# An antibody Fv against the ribonuclease P protein component

The starting design was an antibody Fv seated across an arginine-rich helix of the ribonuclease P protein component from an Actinomycetes bacterium, with its heavy chain reaching onto the neighbouring strands. All structures and outcomes described here are computational predictions, untested by experiment.

Target: MLPRHNRIVEPGDFRQVVRRGDKRVTAHLIVYRCPSELVRVGVIVTAKCGNAVVRNTLRRRTRAITRTLIDGGSLTGDVIFRFRCEGSVPSFIELKSEIDDAVSAWSRP

Starting design: VH: EVQLQESGAELVRPGTSVKMSCKAAGYSIKDHFMGWVKQRPGHGLEWIGDILTGFGLINYNEKFKGKATLTADTSSSTAYMQLSSLTSEDSALYYCARTSERIKHAYAYWGQGTLVTVSA VL: DIVMTQSPASLSASVGETVTITCRASENINNYLTWYQQKQGKSPQLLVYNANSLAEGVPSRFSGSGSGTQFSLKINSLQPEDFGSYYCQHDYTSQLTFGTGTKLEIK

HC and LC denote the binder's heavy and light chains, numbered sequentially rather than by an antibody scheme. At the centre, HC F33 lay against target R15, V18 and R19, while HC D50 formed a salt bridge with target R15. LC D91 paired with target R19 and R20, and HC H105 rested on the same two arginines. Toward the strands, HC D31 paired with target R82, beside the tip of CDR-H2.

## CDR-H2 and CDR-L3

The first mutant, HC I58V in CDR-H2, left predicted binding essentially unchanged. The isoleucine had only grazed target P11, and valine, one carbon shorter, made no lasting contact. With so little interaction there was probably little to lose, and the starting design was retained.

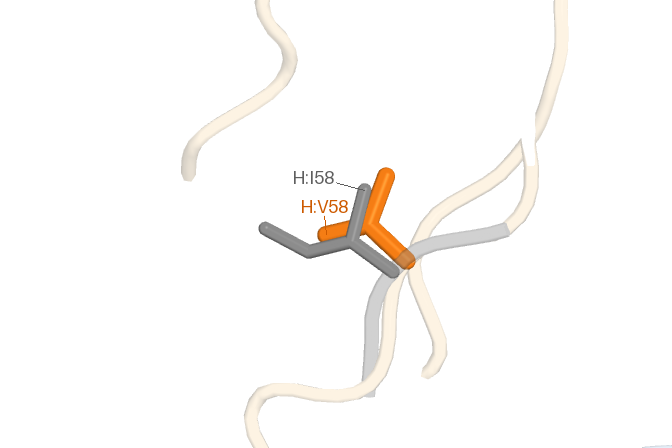
HC I58V, with the old side chain gray and the new one orange; target residues, blue in the close-ups, are too distant to be drawn here. In every panel, a dashed line is a polar contact in that particular model; only those that persist from model to model count as bonds in the text.

In the same loop, HC F55V was predicted to strengthen binding. Phenylalanine had spanned target V18 on the helix and target Y32, I44 and R82 on the strands. Valine kept only I44 and R82, but elsewhere HC L57 gained contact with target P11, and LC S94 with target Q16. A smaller side chain may have let the rest of the Fv settle more comfortably against the helix. This became the best design so far, and V55 was carried forward.

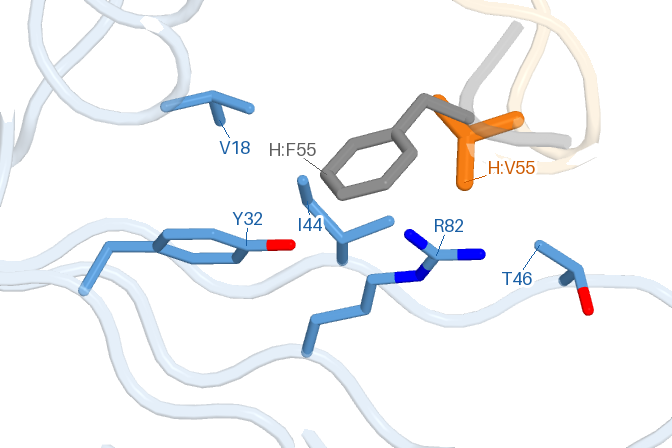
HC F55V beside target V18, Y32, I44, T46 and R82.

The CDR-L3 mutant LC S94Q came out behind that design in the prediction. Serine had fitted against target G12 and Q16, one helical turn apart. Glutamine stayed on G12 and added a hydrogen bond to its backbone, but lost Q16. The new bond apparently did not repay the loss of that fit or the cost of ordering a longer side chain, so serine stayed.

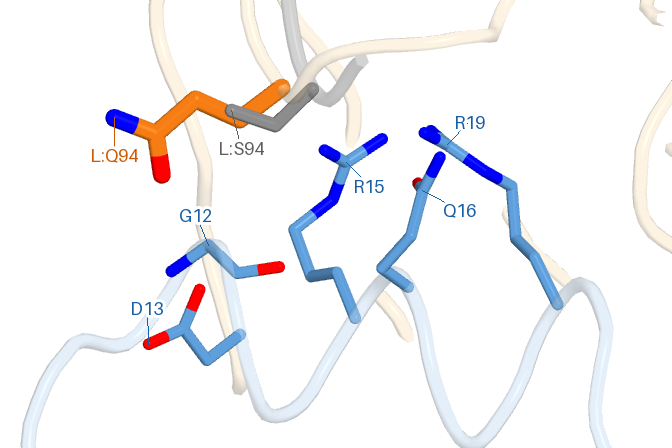
LC S94Q with target G12, D13, R15, Q16 and R19.

Back in CDR-H2, predicted affinity was lower with HC L57S. Leucine had covered target P11, F14 and R15 at the start of the helix, whereas serine offered only a backbone hydrogen bond to R15. The contact between LC S94 and target Q16 also disappeared. A small polar residue seemed a poor substitute on this partly hydrophobic patch, and the edit was dropped.

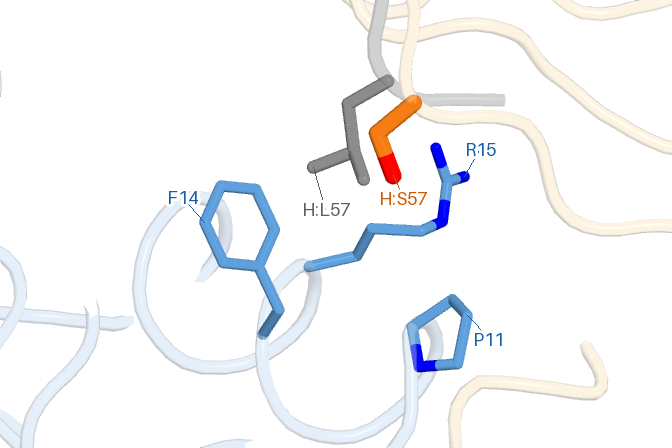
HC L57S next to target P11, F14 and R15.

## The target's strands and the hydrophobic side of its helix

HC D31V, in CDR-H1, was predicted to impair binding. Aspartate had formed a salt bridge with target R82, and valine could only lie against that arginine. HC L52 also lost target V18, and HC V55 lost target R82. Although HC K30 no longer sat near the like charge of target K48, this relief was evidently too small to offset the losses. Aspartate was kept.

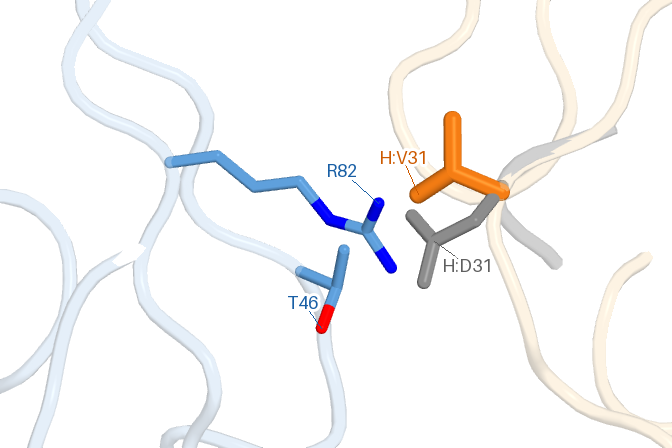
HC D31V near target T46 and R82, with the old binder overlaid on the new pose.

Predicted binding was reduced by HC L52A in CDR-H2. Leucine had reached target V18, while alanine made no stable contact. The loop's other contacts shifted: HC G54 gained a backbone hydrogen bond to target R82, HC L57 exchanged target P11 and R15 for V18, and HC V55 lost target I44. This suggested that the leucine, which was retained, helped position its neighbours as well as covering V18.

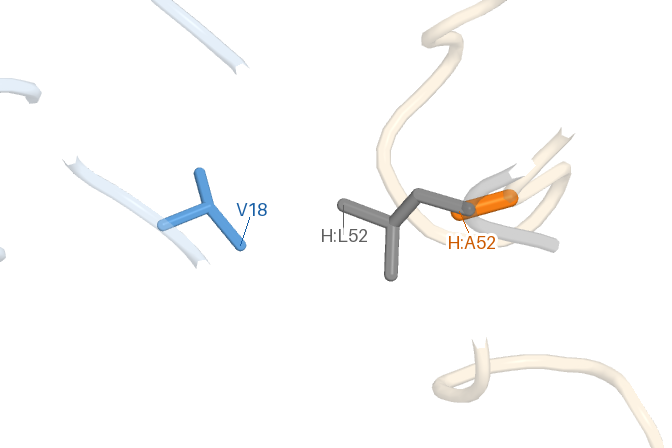
HC L52A alongside target V18.

The CDR-H1 mutant HC D31Q had lower predicted affinity than the best design so far and was set aside. In place of the salt bridge, glutamine lay against target R82 and hydrogen-bonded to both it and target Y32. HC K30 again moved clear of target K48, and LC S94 lost target Q16. Since neither a hydrophobic nor a neutral polar residue matched aspartate, the negative charge was probably what mattered.

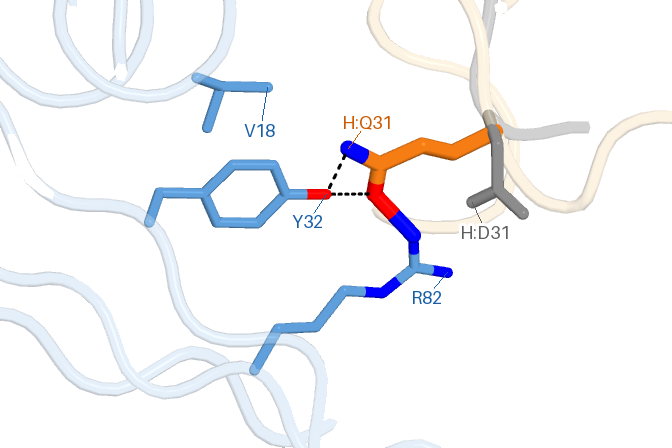
HC D31Q with target V18, Y32 and R82.

HC L57V, in CDR-H2, was predicted to weaken binding. Valine merely brushed target R15, where leucine had covered P11, F14 and R15, and LC S94 again lost target Q16. Together with the serine result, this implied that the position needed reach as well as hydrophobic character. Leucine remained.

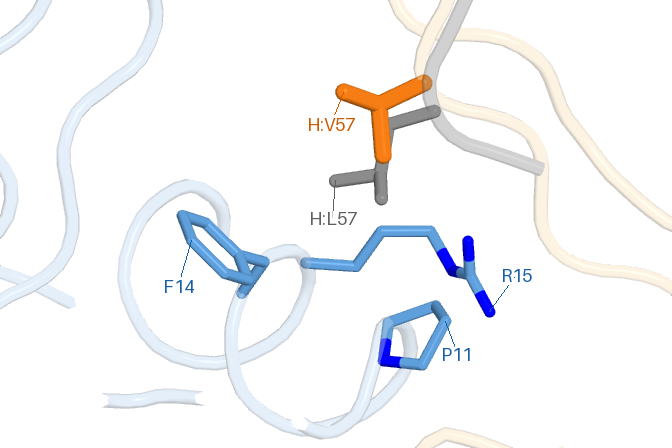
HC L57V beside target P11, F14 and R15.

## The helix arginines and the turn beyond them

With HC D50W, at the base of CDR-H2, predicted affinity was far lower. Aspartate had paired with target R15, but the mutant could not be placed reliably on the target, so its contacts could not be interpreted. Removing a countercharge and forcing a bulky ring into the centre of the interface were both plausible causes. The edit was discarded.

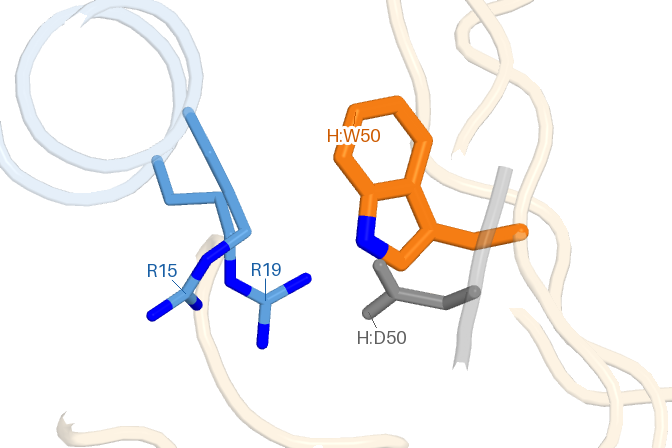
HC D50W with target R15 and R19.

LC N50S, in CDR-L2, came out about level in the prediction. Asparagine had hydrogen-bonded to target R20, and serine had no persistent partner. Meanwhile HC N59 gained contact with target P11 and a hydrogen bond to the backbone of target G12, and HC L57 lost target R15. Either the original bond contributed little or these changes cancelled out. The edit was not carried forward.

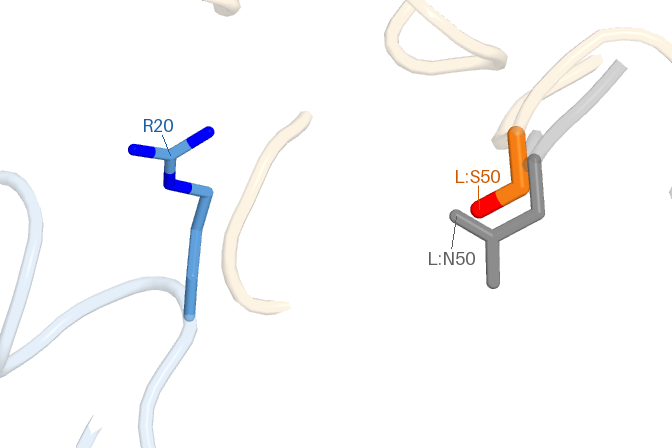
LC N50S near target R20.

In CDR-H3, HC K104R improved predicted binding. Lysine had sat close to target K23, one positive charge near another. Arginine hydrogen-bonded to the backbone of target V18 and G21 and lay against target R19. Because the charge was the same, the gain probably came from the guanidinium group, which can donate several hydrogen bonds to the carbonyls exposed at the end of a helix. Elsewhere, HC N59 gained backbone partners in target P11 and G12, while HC L52 lost target V18. R104 joined V55 in the best design so far.

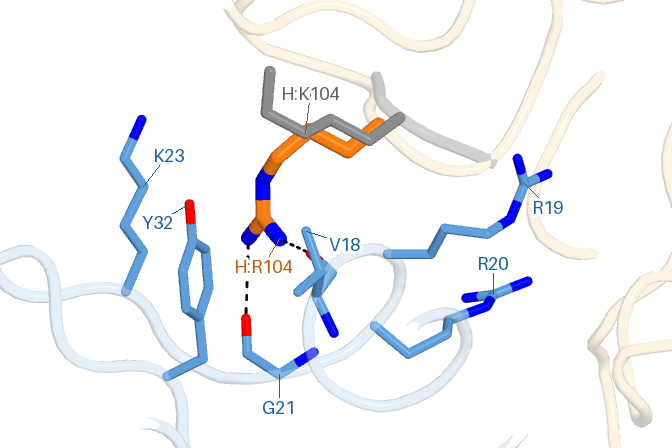
HC K104R among target V18, R19, R20, G21, K23 and Y32.

## CDR-H2 from helix to strand

On that background, HC N59G in CDR-H2 came out ahead in the prediction. Asparagine had hydrogen-bonded to the backbone of target P11 and G12 and rested against P11 and R15, whereas glycine only skimmed R15. The local contacts therefore did not explain the gain.

Farther away, HC L52 recovered target V18, HC V55 reached target T46, and LC L96 moved from target R15 to R19. HC L57 lost target P11, and HC H105 lost a backbone hydrogen bond to target R19. Removing the side chain may have allowed a better overall seating. G59 was carried forward with V55 and R104.

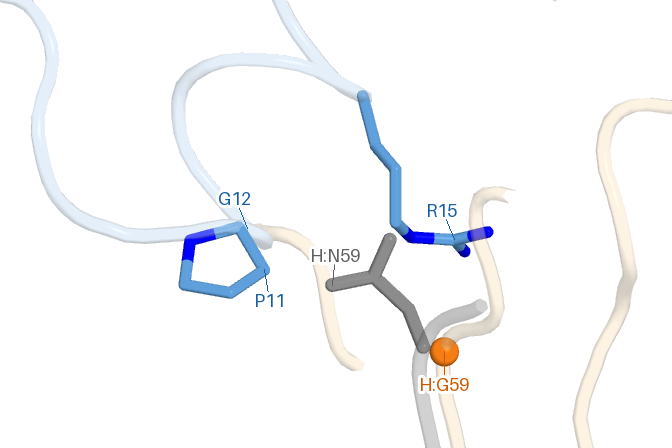
HC N59G beside target P11, G12 and R15.

At the tip of the loop, HC V55H lowered predicted affinity. Histidine preserved valine's contacts with target I44, T46 and R82 and even added a hydrogen bond to R82, so no lost contact accounted for the result. Both phenylalanine and histidine had now trailed valine, hinting that a compact side chain suited this strand surface better than a ring. Valine stayed.

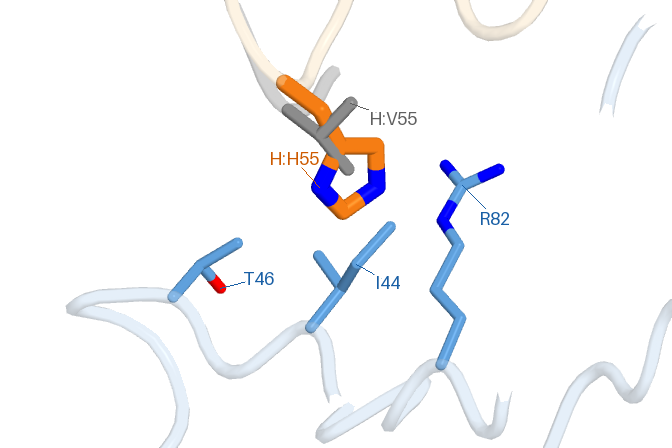
HC V55H against target I44, T46 and R82.

The mutant HC G59D was predicted to impair binding. Where glycine had hardly met target R15, aspartate pressed against it and formed a salt bridge. However, HC H105 lost target R19, and both LC T93 and LC S94 lost their contacts with target Q16. As with asparagine, a side chain here seemed to buy local interactions at the expense of the wider fit, and glycine was kept.

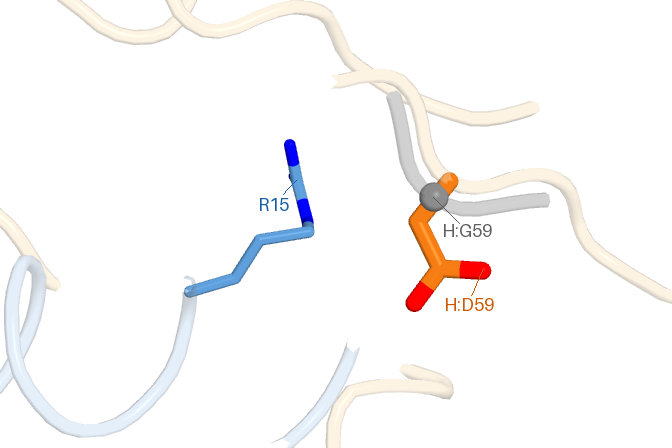
HC G59D next to target R15.

## Heavy-chain contacts along the helix

Predicted binding was about the same with HC H105A in CDR-H3. Alanine lay against target R19 and R20, as histidine had, although HC R104 lost contact with target K23. The imidazole ring thus appeared dispensable, but its removal offered no clear advantage and was not adopted.

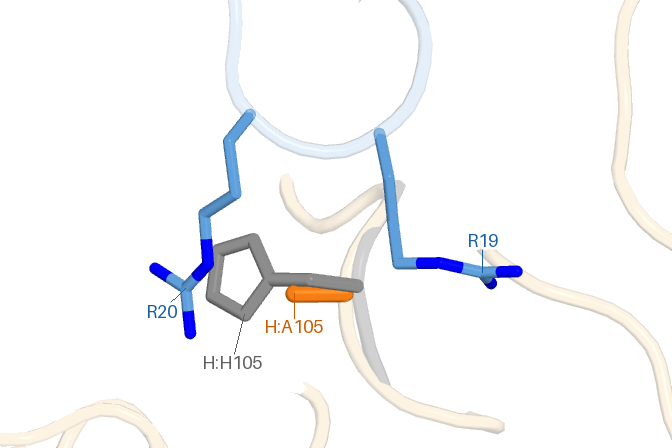
HC H105A alongside target R19 and R20.

HC I58T, in CDR-H2, came out level with the best design so far in the prediction. Isoleucine and threonine each made only glancing contact with target R15. Like the earlier valine, this suggested a position that contributed little to the interface, and isoleucine was left in place.

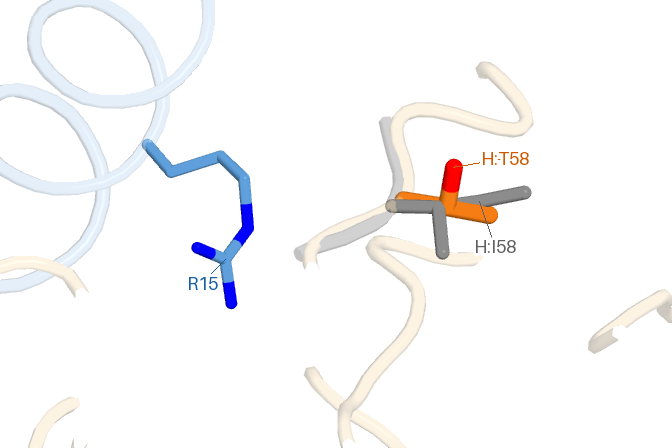
HC I58T near target R15.

At the base of CDR-H2, HC D50E left predicted affinity essentially unchanged. Aspartate by now formed salt bridges with both target R15 and R19, and glutamate preserved the pair. In contrast with tryptophan, an extra methylene was tolerated, presumably because the charge survived and little bulk was added. Aspartate was retained.

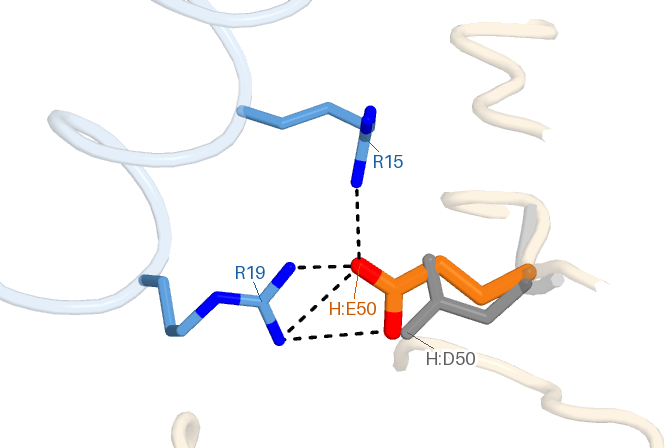
HC D50E with target R15 and R19.

## What the target wanted from a binder

The best design overall carried HC F55V, N59G and K104R with an unaltered light chain. It came out far ahead of the starting design in the prediction, and its interface was modelled with confidence.

Final design: VH: EVQLQESGAELVRPGTSVKMSCKAAGYSIKDHFMGWVKQRPGHGLEWIGDILTGVGLIGYNEKFKGKATLTADTSSSTAYMQLSSLTSEDSALYYCARTSERIRHAYAYWGQGTLVTVSA VL: DIVMTQSPASLSASVGETVTITCRASENINNYLTWYQQKQGKSPQLLVYNANSLAEGVPSRFSGSGSGTQFSLKINSLQPEDFGSYYCQHDYTSQLTFGTGTKLEIK

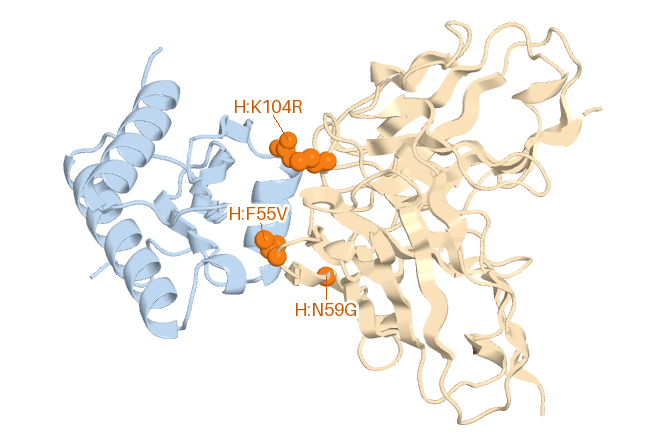
The final complex, with the target pale blue, the binder pale orange and the side chains that differ from the start as orange spheres.

The predictions favored well-placed acids opposite the target's arginines: aspartate at HC 31 for target R82, and aspartate or glutamate at HC 50 for target R15 and R19. They also favored leucines at HC 52 and 57, long enough to reach target V18 and F14 respectively. HC F33 and LC Y32 and D91 contacted the helix in both the starting and final designs, but were never varied.

Around this core, the predictions preferred compact valine at HC 55 against the strands, glycine at HC 59 beside the start of the helix, and arginine at HC 104 to engage the backbone at its far end. A small serine suited LC 94, while HC 58, HC 105 and LC 50 tolerated the edits tried.

The changes to avoid, by these predictions, were replacing the acids at HC 31 or 50 with neutral residues, shortening either leucine, placing a ring at HC 55, and enlarging HC 59 or LC 94. An added hydrogen bond or salt bridge did not by itself raise predicted affinity, so each is best judged by how the whole interface sits afterwards.